# Mutating a minibinder against an HPt domain-containing protein

The target is an HPt domain-containing protein from Enterocloster.

Target sequence: MSKVKKEKSTMVTNWMTALKEAGADSDGALRRLSGNISLYQKILRMFPQDETYKQIEPALQANDWAALLAAAHTLKGVAGNLGLIPLSNARSDTVALLRAEQYVEAVASCAKIRDADTGFIEIIRLLEEA

Starting binder: PSEEIEEIMEEILEEAEKEKEAKEDPEKQKELMEKIREKADKLVEALEEYEGSPEEKIQFINELLDELLDVSARVALMLLPKFIAAIEYFQNQ

Computed backbone of the complex, before any changes:
């Protein structure tokens, strides 16, 4: 196998492996999309660029608990369907705390959202290089 | 026939463009998003009645999702749970 071929194959394998190592259920997500790997990759690339995805920080800074709940709840479902389990779990934690009116804890839980986002954004960058 | 399916898909894409263009009018965006959700329900109902294979029905959904991601990722992601549920439903036909 030529060096160029091996490097490209390794990069494609790296994004799937990297997602799984980060805790994603990529096989389940791909199965839910009827095996359409091109569509899955396209959704993953667009997910962090979506304006709805970016609504957490403005709501947090405004102490707008209703907006924060709505954003976290909406994106929990999308992340779950894409197999991004840590991302979905982090948003579920925030939703539960907001519904319990535990706002200090909810604000603290948003650090988990940012951490999960950062991890997956880096992996998605590998998709753009493939 | 497939003309009804394709007409509903085109309507969803047109409304998604209007929703994106209304970015400075949140109440208009909310109204348009609700219209889009209703049309997505009608699309799934029409696909269920469509005389085609499960694979053909899934292909219509995949094509719409792919086009929606280019027009408005926000709309595509908001409809994703509904469309994944439809894909799973047709896969089990």
């Amino acid at each position: 196998m030529s060096k160029v071929k091996k490097e490209k194959s390794t990069m494609v394998t790296n994004w799937m492996t990297a997602l799984k190592e980060a805790g994603a259920d990529s096989d389940g997500a791909l199965r839910r999309l009827s095996g359409n790997i091109s569509l899955y990759q396209k959704i993953l690339r667009m997910f962090p660029q979506d304006e709805t995805y970016k609504q957490i920080e403005p709501a947090l800074q405004a102490n707008d608990w209703a907006a924060l709940l709505a954003a976290a709840h909406t994106l929990k479902g999308v992340a779950g369907n894409l197999g991004l389990i840590p991302l979905s779990n982090a948003r579920s934690d925030t939703v539960a705390l907001l519904r319990a009116e535990q706002y200090v804890e909810a604000v603290a839980s948003c650090a988990k959202i940012r951490d999960a986002d950062t991890g997956f954004i880096e992996i998605i960058r590998l998709l753009e290089e493939a | 026939p497939s003309e009804e399916i394709e007409e509903i898909m085109e309507e969803i894409l047109e409304e998604a463009e209007k929703e994106k263009e209304a970015k400075e009018d949140p109440e208009k965006q909310k109204e348009l998003m609700e219209k889009i959700r209703e049309k997505a329900d009608k699309l799934v109902e029409a696909l269920e009645e469509y005389e085609g294979s499960p694979e053909e029905k899934i292909q219509f959904i995949n094509e719409l999702l792919d086009e929606l991601l280019d027009v408005s990722a926000r709309v595509a992601l908001m409809l994703l749970p509904k469309f994944i549920a439809a894909i799973e439903y047709f896969q089990n036909q």

All structures and changes in binding here are computed, not measured.

## 1. L69E

Is L69E expected to enhance or reduce affinity?

Prediction: Reduce it greatly, so the starting design stays. In binder helix 3, Leu69 lies against target Lys42, Ile43 and Met46. Glutamate keeps only Met46, and binder Asp70 loses its salt bridge to target Lys42. A charge probably suits this largely nonpolar patch poorly.

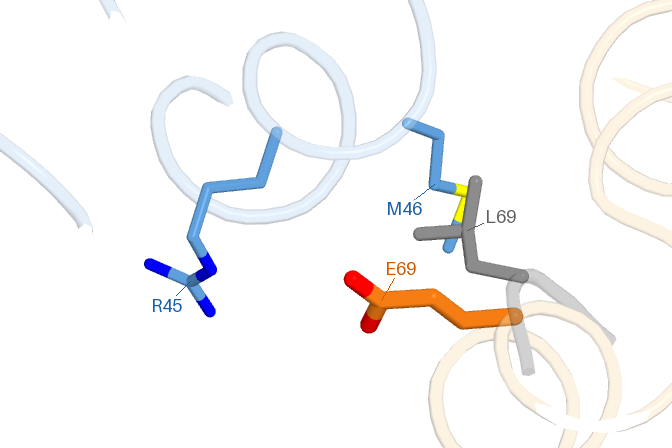
L69E near target Arg45 and Met46, with the old binder overlaid on the new pose (old side chain gray, new orange, target blue). Each close-up shows one of several predicted models, with close polar atoms joined by dashes; the description keeps to bonds found in a majority of the models.

## 2. D66S

Does D66S retain less predicted affinity than the best design so far?

Prediction: No, it holds more, and is carried forward. Serine replaces aspartate's salt bridge to target Lys42 with a hydrogen bond and preserves the backbone hydrogen bond. Binder Pro81 also meets target Val78. The charge may be dispensable because binder Asp70 already pairs with that lysine.

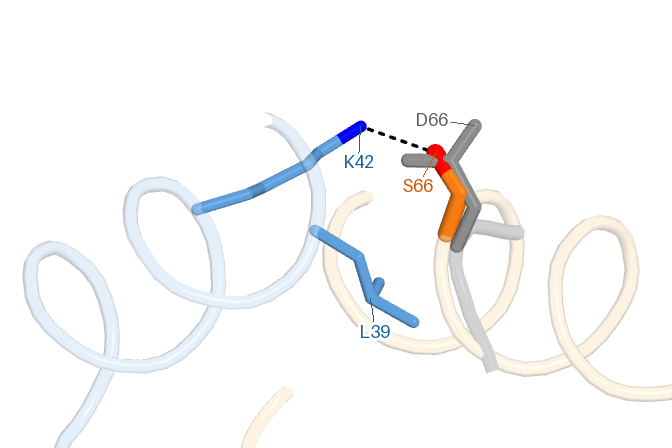
D66S beside target Leu39 and Lys42.

## 3. I58G

Does I58G improve modelled binding?

Prediction: No, it makes binding worse and is dropped. Binder Ile58 only grazes target Ser34, and glycine makes no lasting contact. Binder Pro81 also leaves target Val78. Glycine's flexibility may unsettle helix 3.

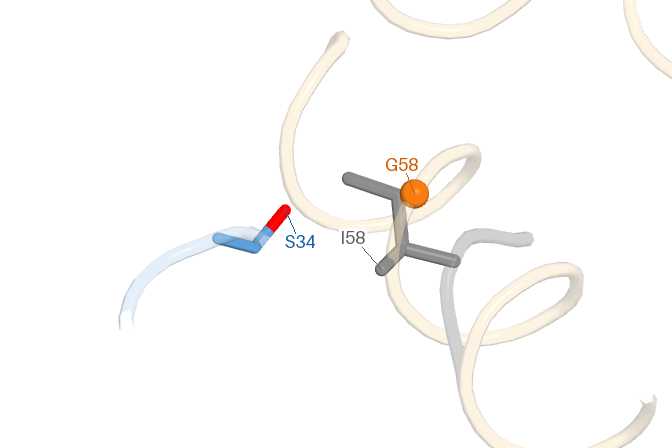
I58G near target Ser34.

## 4. L13Y, E19Y, V71I

Is this combination predicted to be affinity-enhancing, reducing or neutral?

Prediction: Enhancing, and all three mutations are kept. Binder positions 13 and 19 (helix 1) and 71 (helix 3) have no steady target contact before or after, but binder Arg74 gains a salt bridge to target Asp50. The effect seems indirect, and no single mutation can be credited.

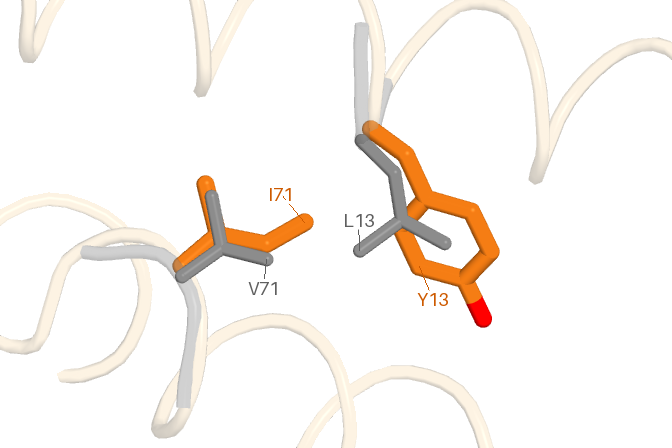
L13Y and V71I, with no target residue close enough to draw.

## 5. I84F

Do the predictions support taking I84F into affinity maturation?

Prediction: No; it seems to undermine binding severely. In binder helix 4, phenylalanine touches target Arg32, Leu33 and Asn81, just as isoleucine does. Those contacts do not explain the loss, though the ring may be too bulky to sit comfortably.

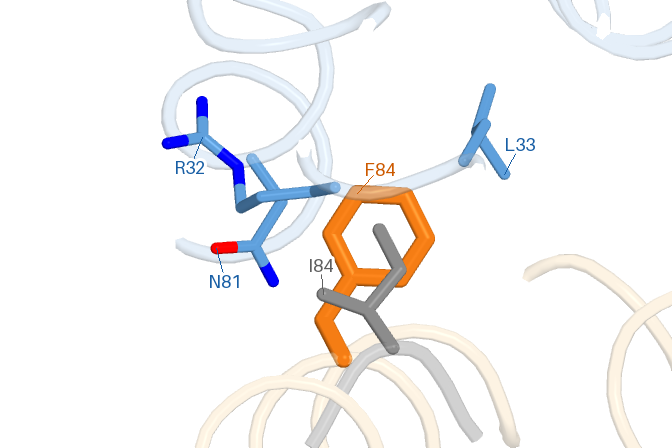
I84F beside target Arg32, Leu33 and Asn81.

## 6. I58V, A73P, E88M

Is this variant expected to out-bind the best design so far?

Prediction: No, it roughly ties and is not kept. Binder Val58 still brushes target Ser34, and binder Met88 rests on target Arg32 as glutamate does. Binder Pro73 meets target Met46 more fully than alanine, without a net gain for the variant.

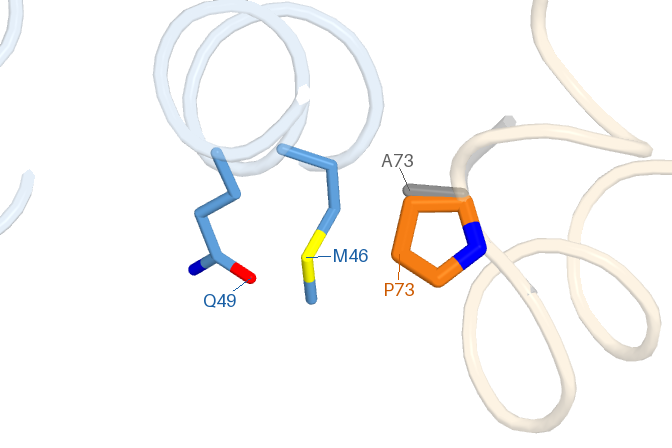
A73P near target Met46 and Gln49.

## 7. I84N

Is I84N expected to raise or lower affinity?

Prediction: Lower it greatly, so isoleucine stays. Asparagine keeps target Arg32 and hydrogen-bonds to target Asn81, but leaves target Leu33. Binder Arg74 also loses its salt bridge. The hydrogen bond apparently cannot make up for removing a nonpolar side chain.

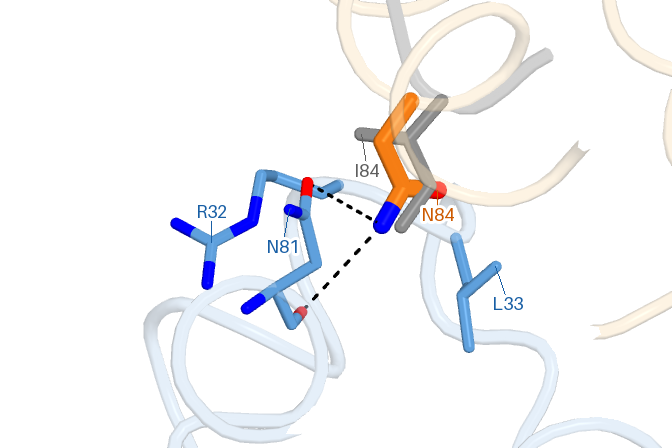
I84N beside target Arg32, Leu33 and Asn81.

## 8. M78F

Does M78F retain less predicted affinity than the best design so far?

Prediction: No, it holds more, and is adopted. Met78 in binder helix 4 skims target Leu75, while phenylalanine has no steady target contact. However, binder Ala73 now nestles against target Met46 and Gln49, and binder Arg74 against target Thr52. The ring may help by adjusting how the helix sits.

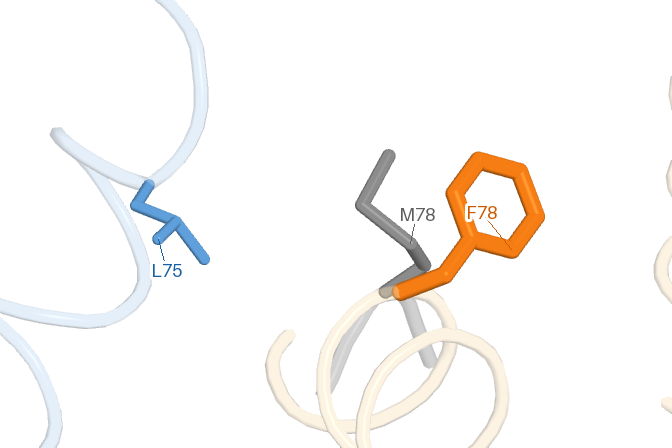
M78F near target Leu75.

## 9. L80M

Does L80M improve modelled binding?

Prediction: No, it weakens binding and is dropped. Leu80 in binder helix 4 contacts target Ile43 and Leu82; methionine trades the latter for target Val78. Binder Asn62 and Ala73 also lose packing. Branched leucine probably fits this hydrophobic site better.

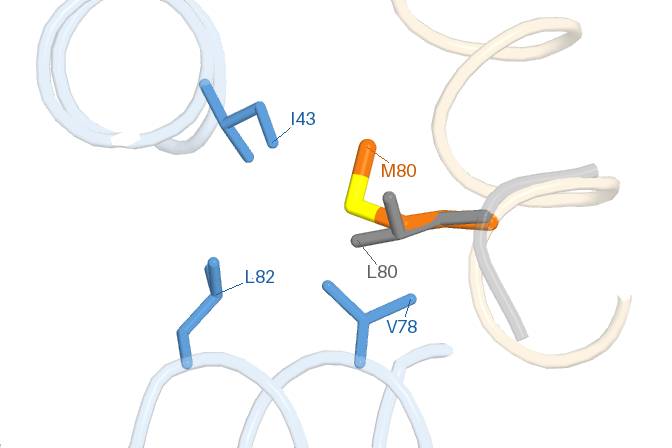
L80M among target Ile43, Val78 and Leu82.

## 10. A73F, I87V, Q91R

Is this variant's computed affinity enhanced, reduced or unchanged?

Prediction: Greatly reduced, and it is discarded. Binder Ala73 touches target Met46 and Gln49, whereas phenylalanine spreads over target Ile43, Met46, Phe47 and Asp50. Binder position 87 remains marginal, and 91 exchanges packing on target Ser34 for a hydrogen bond to target Arg31's backbone. The ring may crowd binder Arg74 and Leu77, which both lose contacts, but its effect is not isolated.

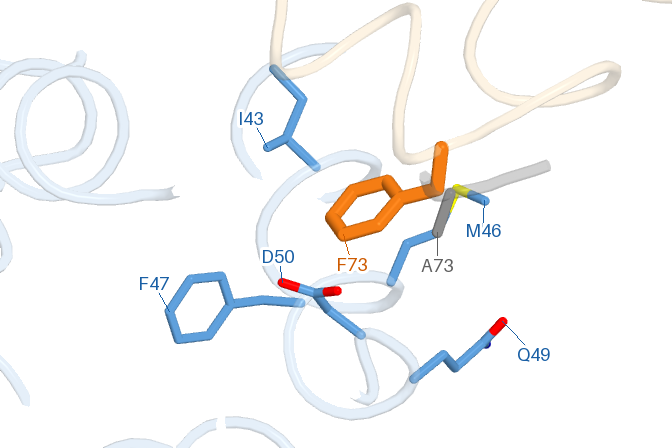
A73F among target Ile43, Met46, Phe47, Gln49 and Asp50.

## 11. I87M

Do the predictions support taking I87M into affinity maturation?

Prediction: It is optional; binding seems unaffected, and isoleucine stays. Binder Ile87 lightly touches target Arg32, Leu33 and Ser34. Methionine settles onto target Leu33 while binder Asn62 leaves target Leu39, with no evident net benefit.

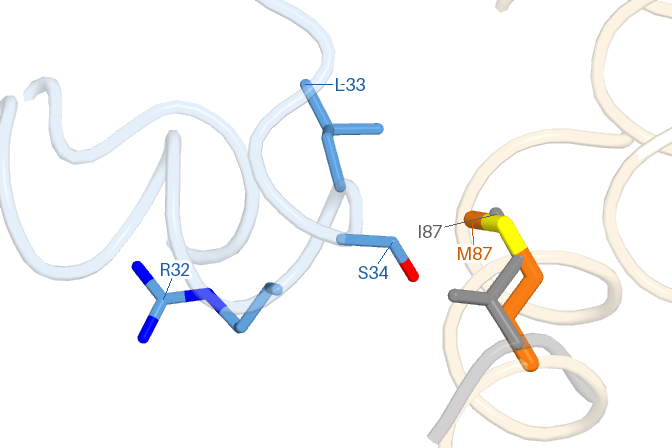
I87M near target Arg32, Leu33 and Ser34.

## 12. L77K

Is L77K expected to out-bind the best design so far?

Prediction: No, it falls far short and is dropped. Leu77 in binder helix 4 sits among target Phe47, Asp50, Leu75 and Val78. The lysine variant cannot be placed reliably, so its contacts are unknown. Burying a charge in this mostly hydrophobic site is probably costly.

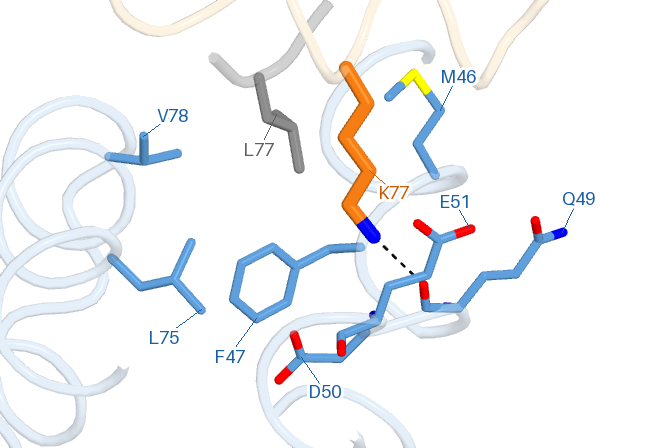
L77K with target Met46, Phe47, Gln49, Asp50, Glu51, Leu75 and Val78.

## 13. I84V

Is I84V expected to enhance or reduce affinity?

Prediction: Neither, so isoleucine stays. Valine keeps target Arg32 and Asn81 but gives up target Leu33, suggesting that contact is dispensable. Together with the phenylalanine and asparagine variants, this points to a preference for compact, nonpolar side chains.

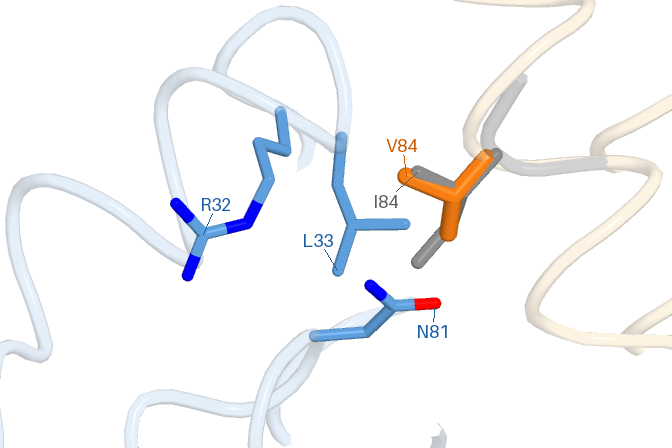
I84V beside target Arg32, Leu33 and Asn81.

## 14. R74L

Does R74L retain less predicted affinity than the best design so far?

Prediction: Yes, far less, and it is rejected. Arg74 in binder helix 4 forms a salt bridge with target Asp50 and a hydrogen bond with target Thr52. Leucine can make neither and merely grazes target Asp50 and Glu51. This acidic patch appears to favor a positive partner.

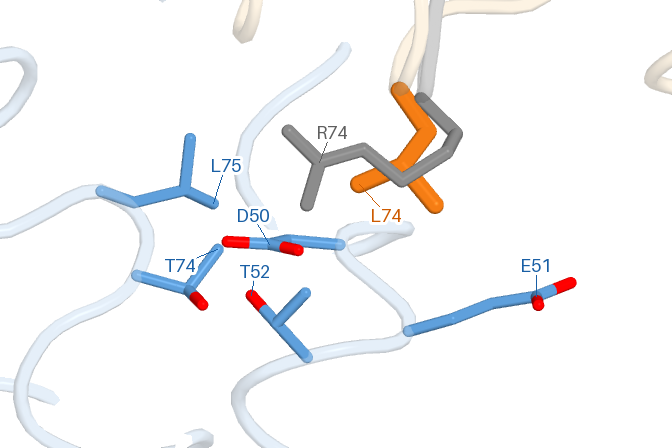
R74L near target Asp50, Glu51, Thr52, Thr74 and Leu75.

## 15. N62H, R74I, L77Y

Do these mutations improve modelled binding?

Prediction: No, they make it much worse and are dropped. Binder His62 keeps target Leu39 and adds hydrogen bonds to target Asn36 and Leu33's backbone. Binder Tyr77 hydrogen-bonds to the target backbone at Ile43 and Phe47, but leaves target Leu75. Binder Ile74 forfeits arginine's polar contacts, and binder Leu80 loses its packing. The losses seem to outweigh the new bonds, though blame cannot be apportioned.

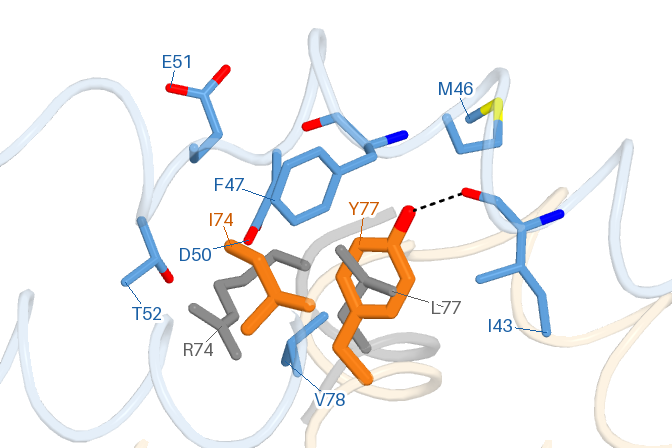
L77Y and R74I among target Ile43, Met46, Phe47, Asp50, Glu51, Thr52 and Val78.

## 16. N62Q, L69I, A73P

Is this combination predicted to be affinity-enhancing, reducing or neutral?

Prediction: Reducing, so it is set aside. Binder Gln62 gains the same hydrogen bonds as histidine, and binder Ile69 keeps leucine's partners. Binder Pro73 holds target Met46 but loses target Gln49, while binder Leu77 shifts from target Phe47 to Met46. Helix 4 may sit less well, but no mutation is tested alone.

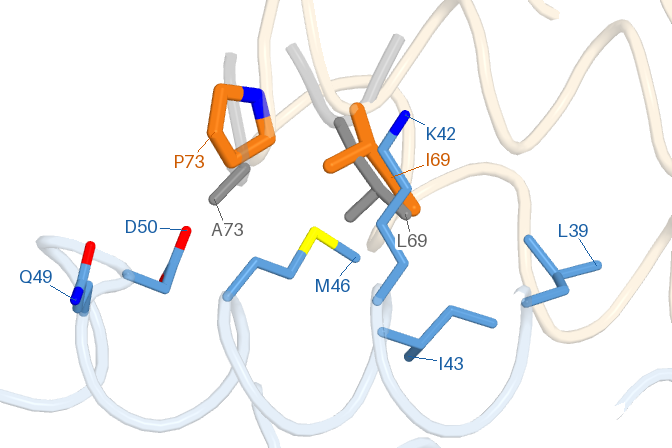
L69I and A73P near target Leu39, Lys42, Ile43, Met46, Gln49 and Asp50.

## 17. D70W, L77G, L80V

Do the predictions support taking these mutations into affinity maturation?

Prediction: No; they seem to undermine binding severely, and no dependable bound arrangement emerges. The variant removes the charge paired with target Lys42 and shrinks two leucines facing the target's hydrophobic surface. Any of these could contribute.

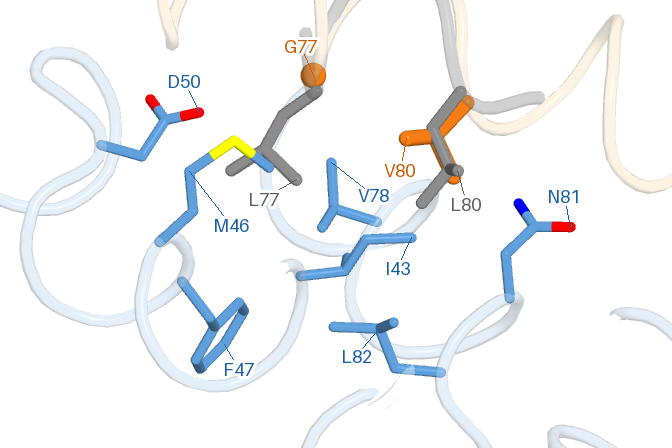
L77G and L80V with target Ile43, Met46, Phe47, Asp50, Val78, Asn81 and Leu82.

## 18. I87S

Is I87S expected to out-bind the best design so far?

Prediction: No, it roughly ties and is not adopted. Serine loses isoleucine's faint contacts with target Arg32, Leu33 and Ser34, and binder Gln91 also leaves target Ser34. This edge of the interface seems to contribute little.

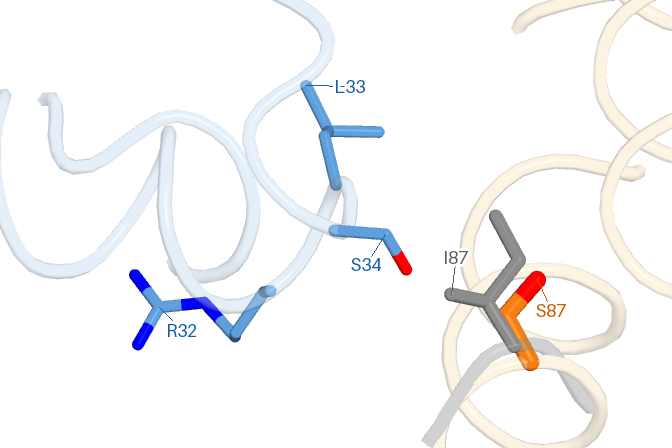
I87S near target Arg32, Leu33 and Ser34.

## 19. L77M

Is L77M expected to raise or lower affinity?

Prediction: Lower it, so leucine stays. Methionine keeps target Phe47 and Val78 and reaches target Ile43, but loses target Asp50 and Leu75. Binder Ala73, Arg74 and Leu80 also shed contacts. The penalty is milder than lysine's, suggesting that both hydrophobicity and shape matter.

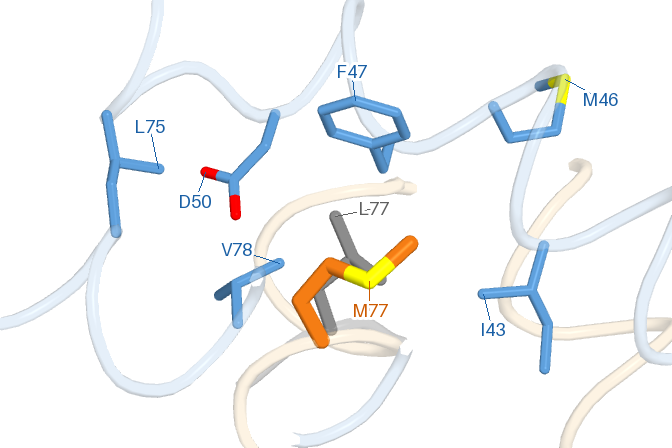
L77M among target Ile43, Met46, Phe47, Asp50, Leu75 and Val78.

## The best design and what the target wants

Variant 8 is the best overall. It carries L13Y, E19Y, D66S, V71I and M78F, and is predicted to bind far better than the start, with a confidently modelled interface.

Final binder: PSEEIEEIMEEIYEEAEKYKEAKEDPEKQKELMEKIREKADKLVEALEEYEGSPEEKIQFINELLSELLDISARVALFLLPKFIAAIEYFQNQ

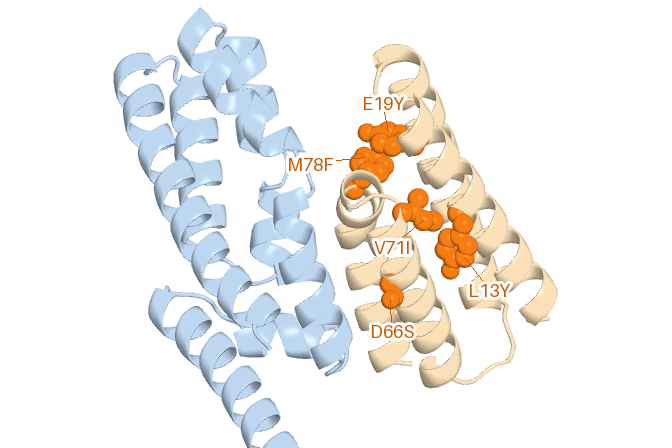
The final complex, with the target pale blue, the binder pale orange and the mutated side chains as orange spheres.

The predictions favor a well-fitted aliphatic face on binder helices 3 and 4. Binder Leu69 covers target Ile43 and Met46, binder Leu77 meets target Phe47, Leu75 and Val78, and binder Leu80 lies against target Ile43 and Leu82. Isoleucine or valine suits binder position 84, beside target Arg32 and Asn81.

Around this face, they favor binder Arg74 for target Asp50 and Thr52, and binder Ser66, alongside Asp70, for target Lys42. Binder position 87 is tolerant, and mutations without direct target contact, such as M78F, can help.

They argue against glutamate at binder position 69, lysine at 77, methionine at 77 or 80, phenylalanine or asparagine at 84, glycine at 58 and a nonpolar residue at 74. In these variants, extra hydrogen bonds do not rescue predicted binding once the central contacts are disturbed.